# Designing a nanobody against thymidylate kinase

The target is thymidylate kinase from Coprothermobacter: MFIVVEGIDGCGKSTVASLLAAEIGKKRPVFHTFEPGHVRDGLYRELIMENVDNPFVVAALFTIDRAEHVKKMIKPALAKGEWVVCERYADSTLAYQGYGMGLDKELINRMNEEAIDGLWPDKIFYLDIEPHLALARLQNKEKDALEGQGLEFLQRVREGYEEIARTRGYIYMDATLPPEIIVKRILEEVKLQ

The starting nanobody, numbered sequentially along its chain: QVQLQESGGGLVMTGGSLRLSCAVSGRTGGVSSYAWFRQAPGKEREFVSGMSLLGQNTYSADSVKDRFTISRDKTKNTVYLQMNSLKPEDTAVYYCAADEGLMYVVNTRPEAYAYWGQGTQVTVSS

Folding the sequences together gives this model.
Amino acid sequence: MFIVVEGIDGCGKSTVASLLAAEIGKKRPVFHTFEPGHVRDGLYRELIMENVDNPFVVAALFTIDRAEHVKKMIKPALAKGEWVVCERYADSTLAYQGYGMGLDKELINRMNEEAIDGLWPDKIFYLDIEPHLALARLQNKEKDALEGQGLEFLQRVREGYEEIARTRGYIYMDATLPPEIIVKRILEEVKLQ
Amino acid sequence: QVQLQESGGGLVMTGGSLRLSCAVSGRTGGVSSYAWFRQAPGKEREFVSGMSLLGQNTYSADSVKDRFTISRDKTKNTVYLQMNSLKPEDTAVYYCAADEGLMYVVNTRPEAYAYWGQGTQVTVSS
Repeated sequence: MFIVVEGIDGCGKSTVASLLAAEIGKKRPVFHTFEPGHVRDGLYRELIMENVDNPFVVAALFTIDRAEHVKKMIKPALAKGEWVVCERYADSTLAYQGYGMGLDKELINRMNEEAIDGLWPDKIFYLDIEPHLALARLQNKEKDALEGQGLEFLQRVREGYEEIARTRGYIYMDATLPPEIIVKRILEEVKLQ
Repeated sequence: QVQLQESGGGLVMTGGSLRLSCAVSGRTGGVSSYAWFRQAPGKEREFVSGMSLLGQNTYSADSVKDRFTISRDKTKNTVYLQMNSLKPEDTAVYYCAADEGLMYVVNTRPEAYAYWGQGTQVTVSS
């Protein structure tokens, strides 16, 4: 089974994915992975950070990282009978580079189609949270100047996920709940045996 | 392994300006955000100003908003803090920090930063 966890920064993806992989691993072989940067010892992630001023290059590098990750890690793990839990996948690039940064969404969709080579997740768990709450987790302040470029950006990204969800079968999770509760609900959805 | 070295601290009069530098070296390609923190005697380390590299977003604490500006010279691999209209309450040791986790937004929590410099003293006199 191929499981993807999506959401904006501060939604708790890493914590949920780690706990989920640990619980699945008690009963089944599981590969916990993430994008970008798991392949090639993070080479493509480094190249992304060197090219942040060029949106097309950034999107292309995310796509290259995804293509190699799918071919070299995800598909081999699934072929061995492992379950895969992946933090971020194709929809992250559409939400962040497309809706968040304004890059051509049709271009991103076509690049993603090539990169994923027909490998779509069996389940996508979307960790939904209000952007101001996500930033409050990261900034540890009740009174914060969350009206900034970061807040407006995350608002566009969340709206992007909502638009993607209109055509994608997301399973929504309330990211304000304790991670253990979120994981328990995910385990019920994937029906472990 | 990211190494950070602050410089440019010193004594300055109230109302004056100072520019801090943070030289970044080592394996820096994974870094996605930089921040400045400060610590006055008897106080906890507090966030001053930060930047995320992807999306090129900056965020500053309310107490320094419109007075302090974070910037980066990619060619020199150096992060700056331009401090204008300095006040005695800005007196502190200033620390440069780097993180590899968040690419798009700034984290104000010290615990989120993996790499730290040794600090540079800024003293603002009356």

Every structure and binding effect described here is computed, not measured.

## Design 1

Problem: With V to I at position 31, Q to R at 56 and M to I at 103, is predicted binding better, worse or the same?

Solution: Better, and this becomes the baseline. R56 rests against the target's V52 and D53, which glutamine only grazed, and its positive charge may suit the aspartate. Residue 103 trades target P36, M49 and F62 for D9 and L138, while 31 stays peripheral. No single substitution can take the credit.

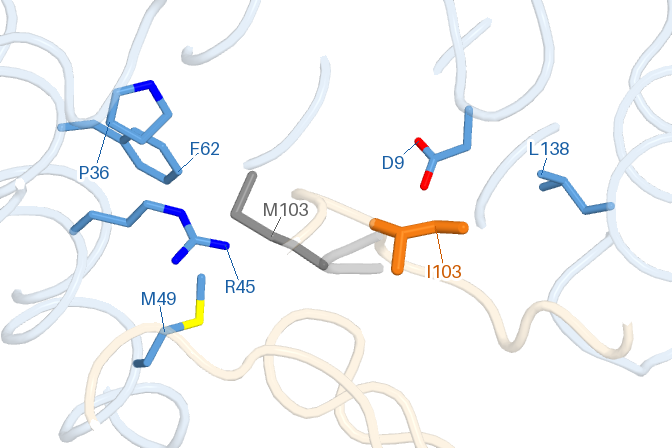
M to I at position 103 near target D9, P36, M49, F62 and L138, with the old side chain gray, the new orange and the target's residues blue. Here and below, any dashes link polar atoms that lie close in one sampled model; the discussion ignores those that don't recur across predictions.

## Design 2

Problem: Should Y to T at position 59, N to L at 107 and R to S at 109 worsen predicted binding?

Solution: Yes, by a wide margin. Y59's contacts with target Q139, K141 and Q149 vanish, as does R109's hydrogen bond to the target's R137 backbone. Serine is probably too short to replace arginine here. Residue 107 still touches target L138.

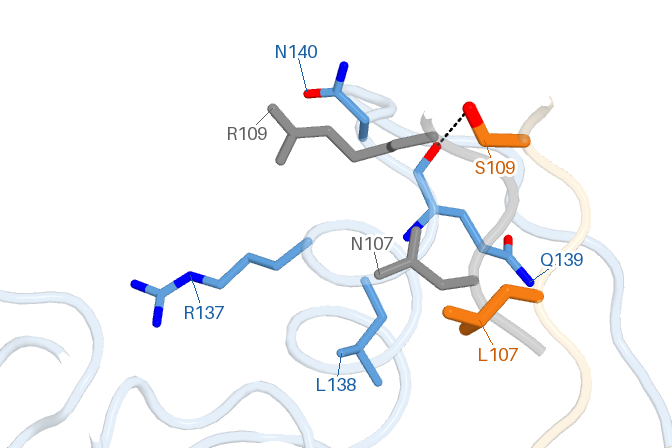
R to S at position 109 and N to L at 107, beside target R137 to N140.

## Design 3

Problem: Would L to Q at position 54 and V to F at 105 make the modelled nanobody bind less well?

Solution: Yes, far less well, with no reliable binding arrangement. In the baseline, L54 lies against target M49, and V105 fits among target L135, G150 and L154. Glutamine may be too polar for the first spot, or phenylalanine too bulky for the second.

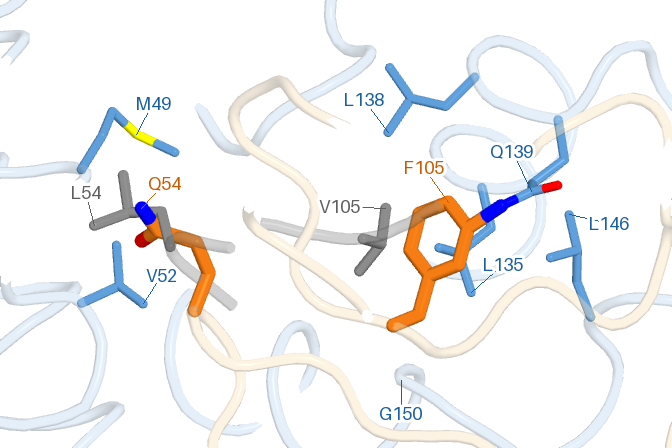
V to F at position 105 and L to Q at 54, with target M49, L135 and G150.

## Design 4

Problem: In the model, do R to G at position 56 and N to L at 107 tighten or loosen the complex?

Solution: They loosen it greatly, leaving the nanobody's placement uncertain. Glycine removes the side chain that met target V52 and D53 and may make CDR2, the second binding loop, too flexible. Leucine at 107, where asparagine met target L138, has now featured in two poor designs, though never alone.

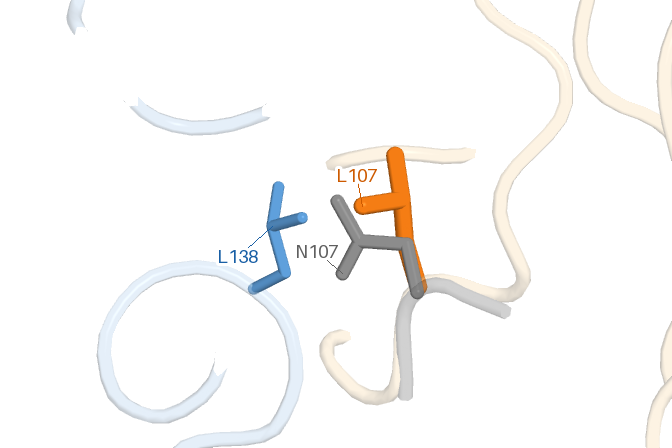
N to L at position 107, overlaid on the baseline pose beside target L138.

## Design 5

Problem: Do R to T at position 27, G to A at 30 and R to L at 56 reduce predicted affinity?

Solution: No, it stays about the same, and the baseline is kept. R27's salt bridge and hydrogen bond to target D41 disappear, but A30 preserves the backbone bond to target R45. L56 keeps target V52, now also touched by the binder's L53. Either the lost contacts matter little or the new packing offsets them.

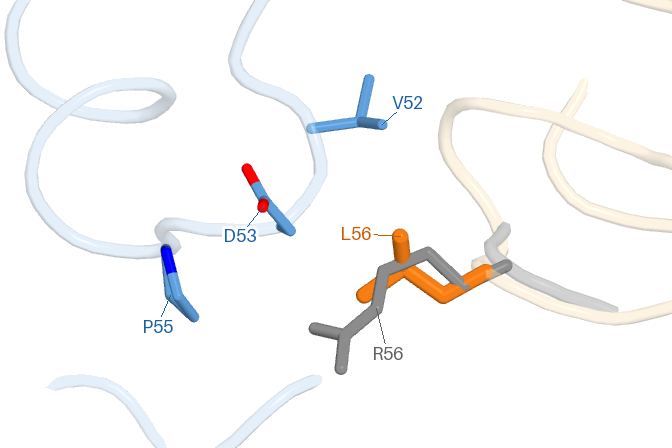
R to L at position 56, with target V52, D53 and P55.

## Design 6

Problem: Do G to E at position 30, L to V at 54 and I to Y at 103 weaken the predicted hold on the target?

Solution: Yes, severely, and no dependable pose emerges. G30's backbone bonded to target R45, L54 met target M49, and I103 met target D9 and L138. Larger residues at 30 and 103 may crowd the interface, while valine may fall short of the methionine.

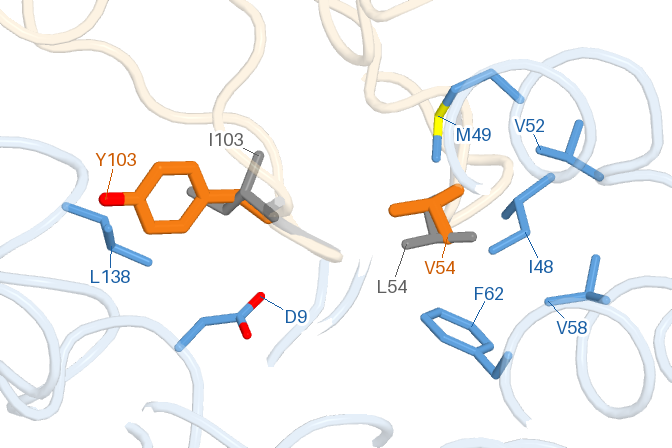
L to V at position 54 and I to Y at 103, with target D9, M49 and L138.

## Design 7

Problem: Is predicted binding better, worse or the same with G to S at position 29, Y to F at 59 and I to L at 103?

Solution: Worse. S29 gains packing against target E46, but F59, lacking the hydroxyl, loses the hydrogen bond to target K141. Residue 103 leaves target D9 and L138 for P36, and R56 loses its packing on target V52 and D53. Any of these losses could contribute.

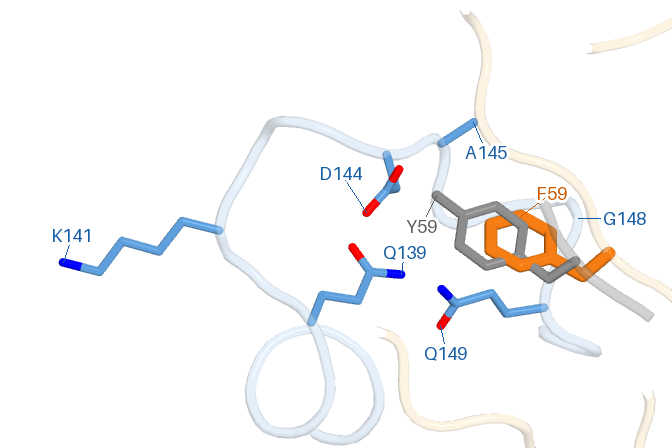
Y to F at position 59, with target Q139, K141, D144 and Q149.

## Design 8

Problem: Should we expect worse binding from G to S at position 29, R to Q at 56 and V to G at 105?

Solution: Yes, the prediction is worse than the baseline. The pose shifts, and although S29 meets target E46, Q56 finds no lasting partner. G105 bonds through its backbone to target D9 but gives up valine's packing against target L135, G150 and L154. Leaving that hydrophobic patch unfilled is a plausible cost.

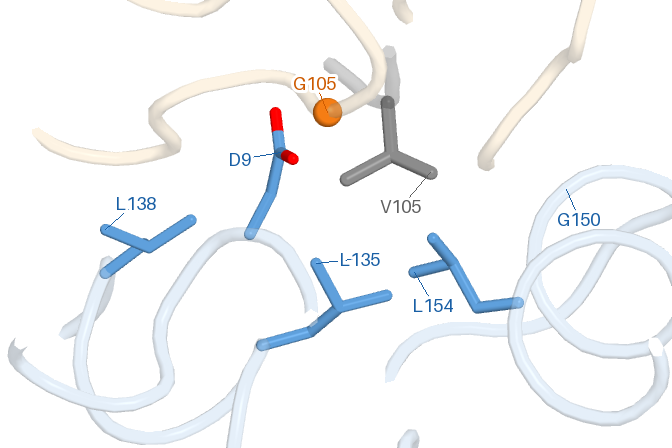
V to G at position 105, with target D9, L135, G150 and L154.

## Design 9

Problem: Would G to L at position 55 and Y to A at 59 make the modelled nanobody bind less well?

Solution: No, it is predicted to bind better, and both substitutions join the baseline. Where glycine had no stable contact, L55 reaches target F153, a natural hydrophobic partner. A59 gives up tyrosine's contacts and only brushes target A145, while the binder's T108 gains hydrogen bonds to target N140 and D144. The benefit could come from the leucine, this rearrangement or both.

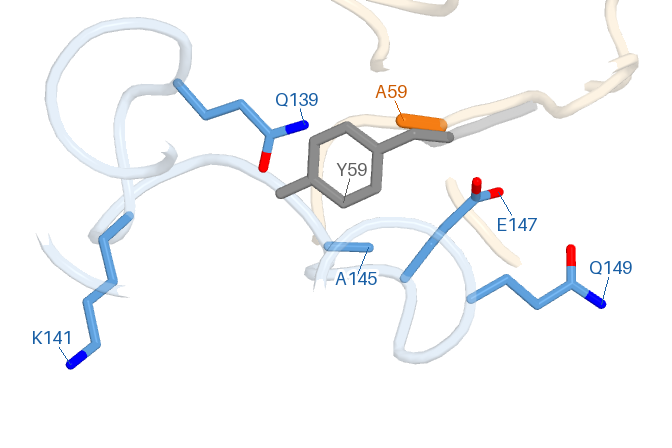
Y to A at position 59, with target Q139, K141, A145 and Q149.

## Design 10

Problem: Do S to D at position 32 and R to N at 109 tighten or loosen the modelled complex?

Solution: They loosen it, even though D32 forms a salt bridge with target R45. N109 still bonds to the target's backbone but lacks arginine's packing along target R137 and L138, and T108 lets go of target D144. A new charge pair does not guarantee a net gain.

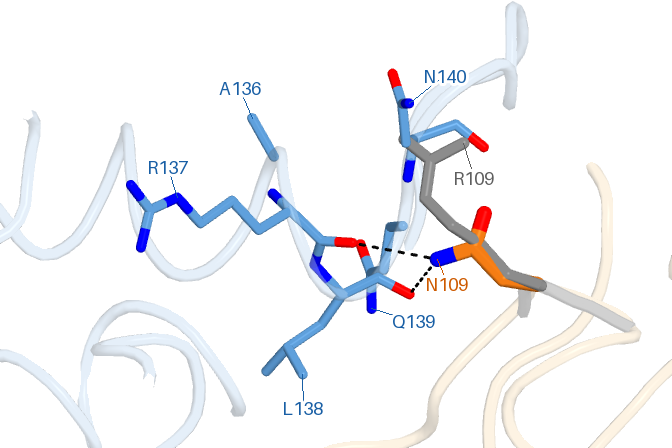
R to N at position 109, beside target A136 to N140.

## Design 11

Problem: Do T to S at position 28, V to I at 106 and N to T at 107 reduce computed affinity?

Solution: No, they raise it, and all three are carried forward. Their own contacts do not explain why: 28 stays free, 106 keeps its backbone bond to target Q139, and 107 stays against target L138. Neighbouring V105 gains packing on target D9 and L135, so the CDR3 loop may seat better.

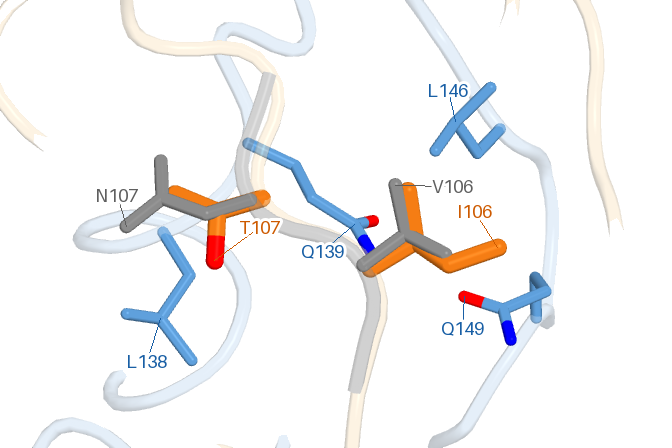
V to I at position 106 and N to T at 107, with target L138 and Q139.

## Design 12

Problem: Is the predicted hold reduced by G to S at position 30, L to D at 53 and I to V at 103?

Solution: Yes, sharply, and the model cannot place the nanobody with confidence. L53 and I103 only skimmed target V52 and D9, respectively, so lost contacts explain little. Aspartate may be unwelcome beside the nonpolar valine, or serine may disturb G30's backbone bond to target R45.

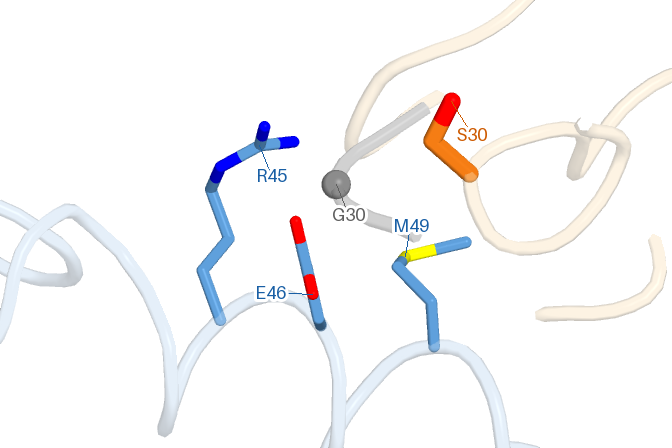
G to S at position 30, with target R45, E46 and M49.

## Design 13

Problem: With G to P at position 29, L to F at 53 and L to G at 55, is computed binding better, worse or the same?

Solution: Much worse, without a trustworthy pose. Glycine removes L55's contact with target F153, but earlier baselines managed with G55. That suggests a further cost, perhaps proline constraining CDR1 near target E46 or phenylalanine crowding target V52.

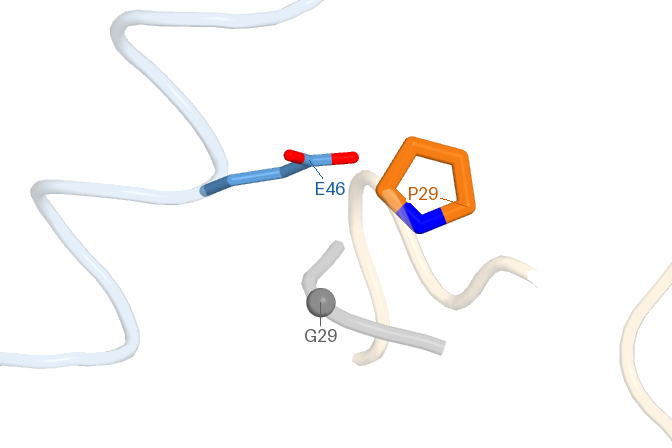
G to P at position 29, overlaid on the baseline pose beside target E46.

## Design 14

Problem: Should E to I at position 100 and T to M at 107 give worse predicted binding?

Solution: Yes, far worse, with no convincing complex. E100 bonded to target R45 through its backbone, which isoleucine could also do, so any harm there may be indirect. Long methionine may fit poorly where compact threonine met target L138.

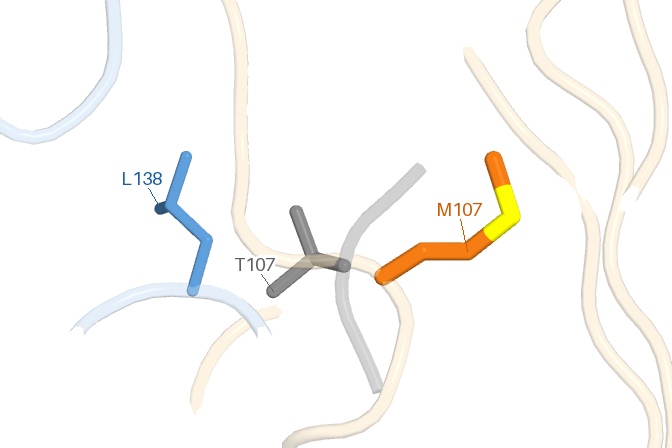
T to M at position 107, overlaid on the baseline pose beside target L138.

## Design 15

Problem: Would the model bind less well with R to L at position 27 and Y to I at 104?

Solution: Yes, predicted binding falls steeply and the pose is unresolved. Y104 lay against target D9, Y96 and F153 and hydrogen-bonded to Q97, and isoleucine offers neither ring nor hydroxyl. Leucine cannot make R27's salt bridges to target D41 and E46. Since design 5 tolerated losing R27, the tyrosine is the likelier cause.

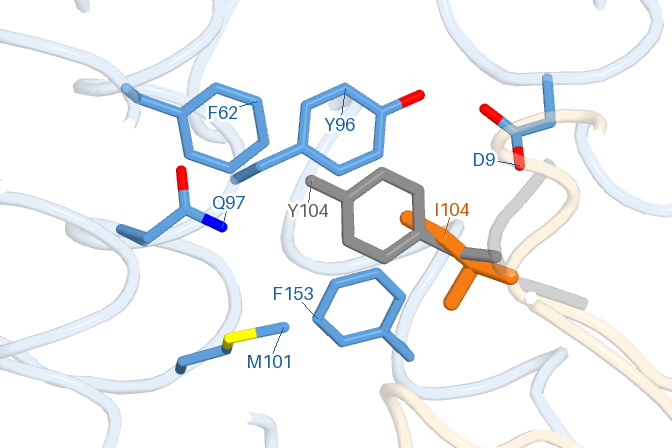
Y to I at position 104, with target D9, Y96, Q97 and F153.

## Design 16

Problem: In the model, do S to R at position 32 and L to I at 102 tighten or loosen the complex?

Solution: They loosen it greatly, and no clear docking remains. L102 nestled against target P36, F62 and R88, where isoleucine's earlier branch may not fit. Arginine at 32 could crowd target M49 or repel target R45.

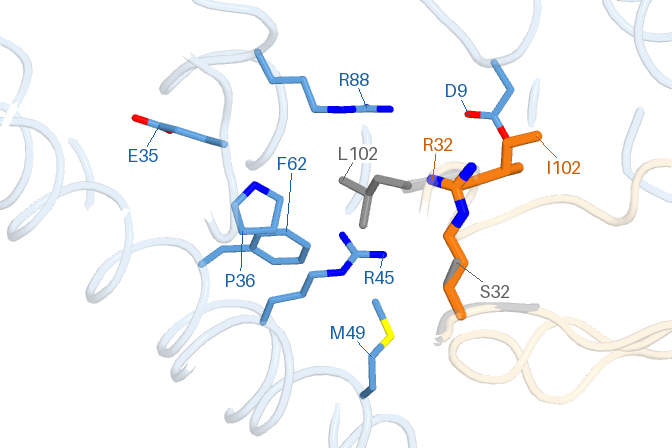
L to I at position 102 and S to R at 32, overlaid on the baseline pose with target P36, R45, M49, F62 and R88.

## Design 17

Problem: Do G to R at position 29 and R to Q at 56 reduce expected affinity?

Solution: No, they leave it roughly as it is, so the baseline stands. R29 adds salt bridges to target E46 and E50, while Q56 keeps packing against target V52 and D53 and bonds to the V52 backbone. The new polar contacts may only repay the cost of displacing water.

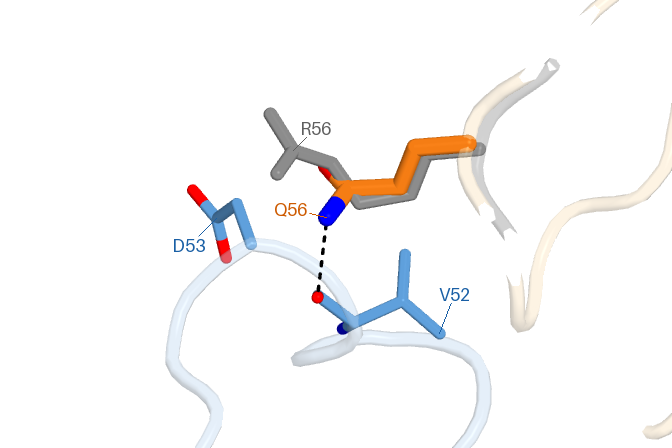
R to Q at position 56, with target V52 and D53.

## Design 18

Problem: Do E to D at position 100, V to L at 105 and T to R at 108 weaken the predicted hold?

Solution: Yes, greatly. D100 keeps the backbone bond to target R45, but L105 exchanges target L135 and G150 for L138 and loses its backbone bond to D9. R108 gains a salt bridge to target E147 while giving up N140 and L146. The larger side chains may unseat CDR3, as L102 and R109 also lose hydrogen bonds.

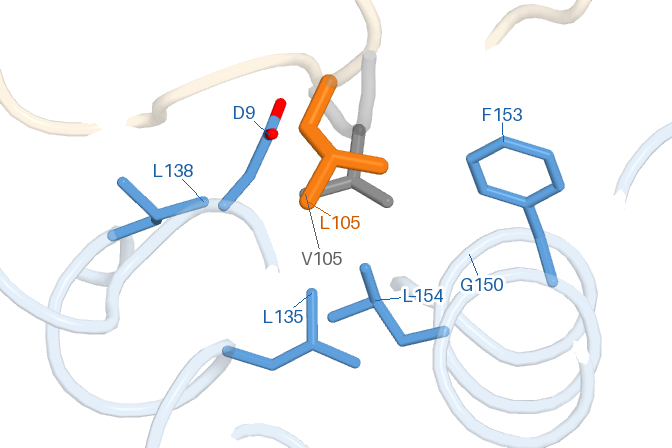
V to L at position 105, with target D9, L135, L138, G150 and L154.

## What the target wants

The best is design 11, which carries the substitutions of designs 1, 9 and 11 and is predicted to bind far better than the start: QVQLQESGGGLVMTGGSLRLSCAVSGRSGGISSYAWFRQAPGKEREFVSGMSLLLRNTASADSVKDRFTISRDKTKNTVYLQMNSLKPEDTAVYYCAADEGLIYVITTRPEAYAYWGQGTQVTVSS

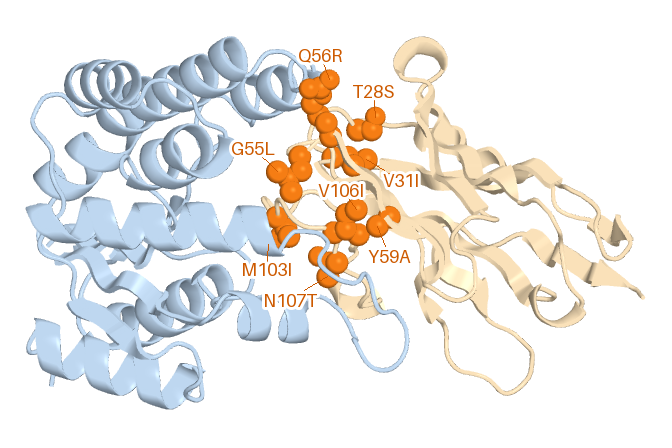
The final complex, with the target pale blue, the binder pale orange and side chains that differ from the start as orange spheres.

Because substitutions came in groups, each position's preference is an inference. The predictions favor a closely fitted CDR3: leucine at 102 against target P36, F62 and R88, tyrosine at 104 against target Y96, Q97 and F153, and valine at 105 against target L135 and L154. Isoleucines at 103 and 106 accompany these. Compact threonines at 107 and 108 and a long arginine at 109 follow the target's A136 to N140 stretch, with 108 and 109 bonding to its backbone.

Outside CDR3, they favor leucines at 54 and 55 for target M49 and F153, and small residues at 30 and 32 near target R45 and M49. Positions 27 and 56 allow some variety, and alanine suffices at 59.

They argue against resizing 105, reshaping 102 or 104, shortening 109, or placing leucine or methionine at 107. Extra salt bridges appear a poor trade for close packing, as designs that introduced them at 29, 32 or 108 brought no predicted gain.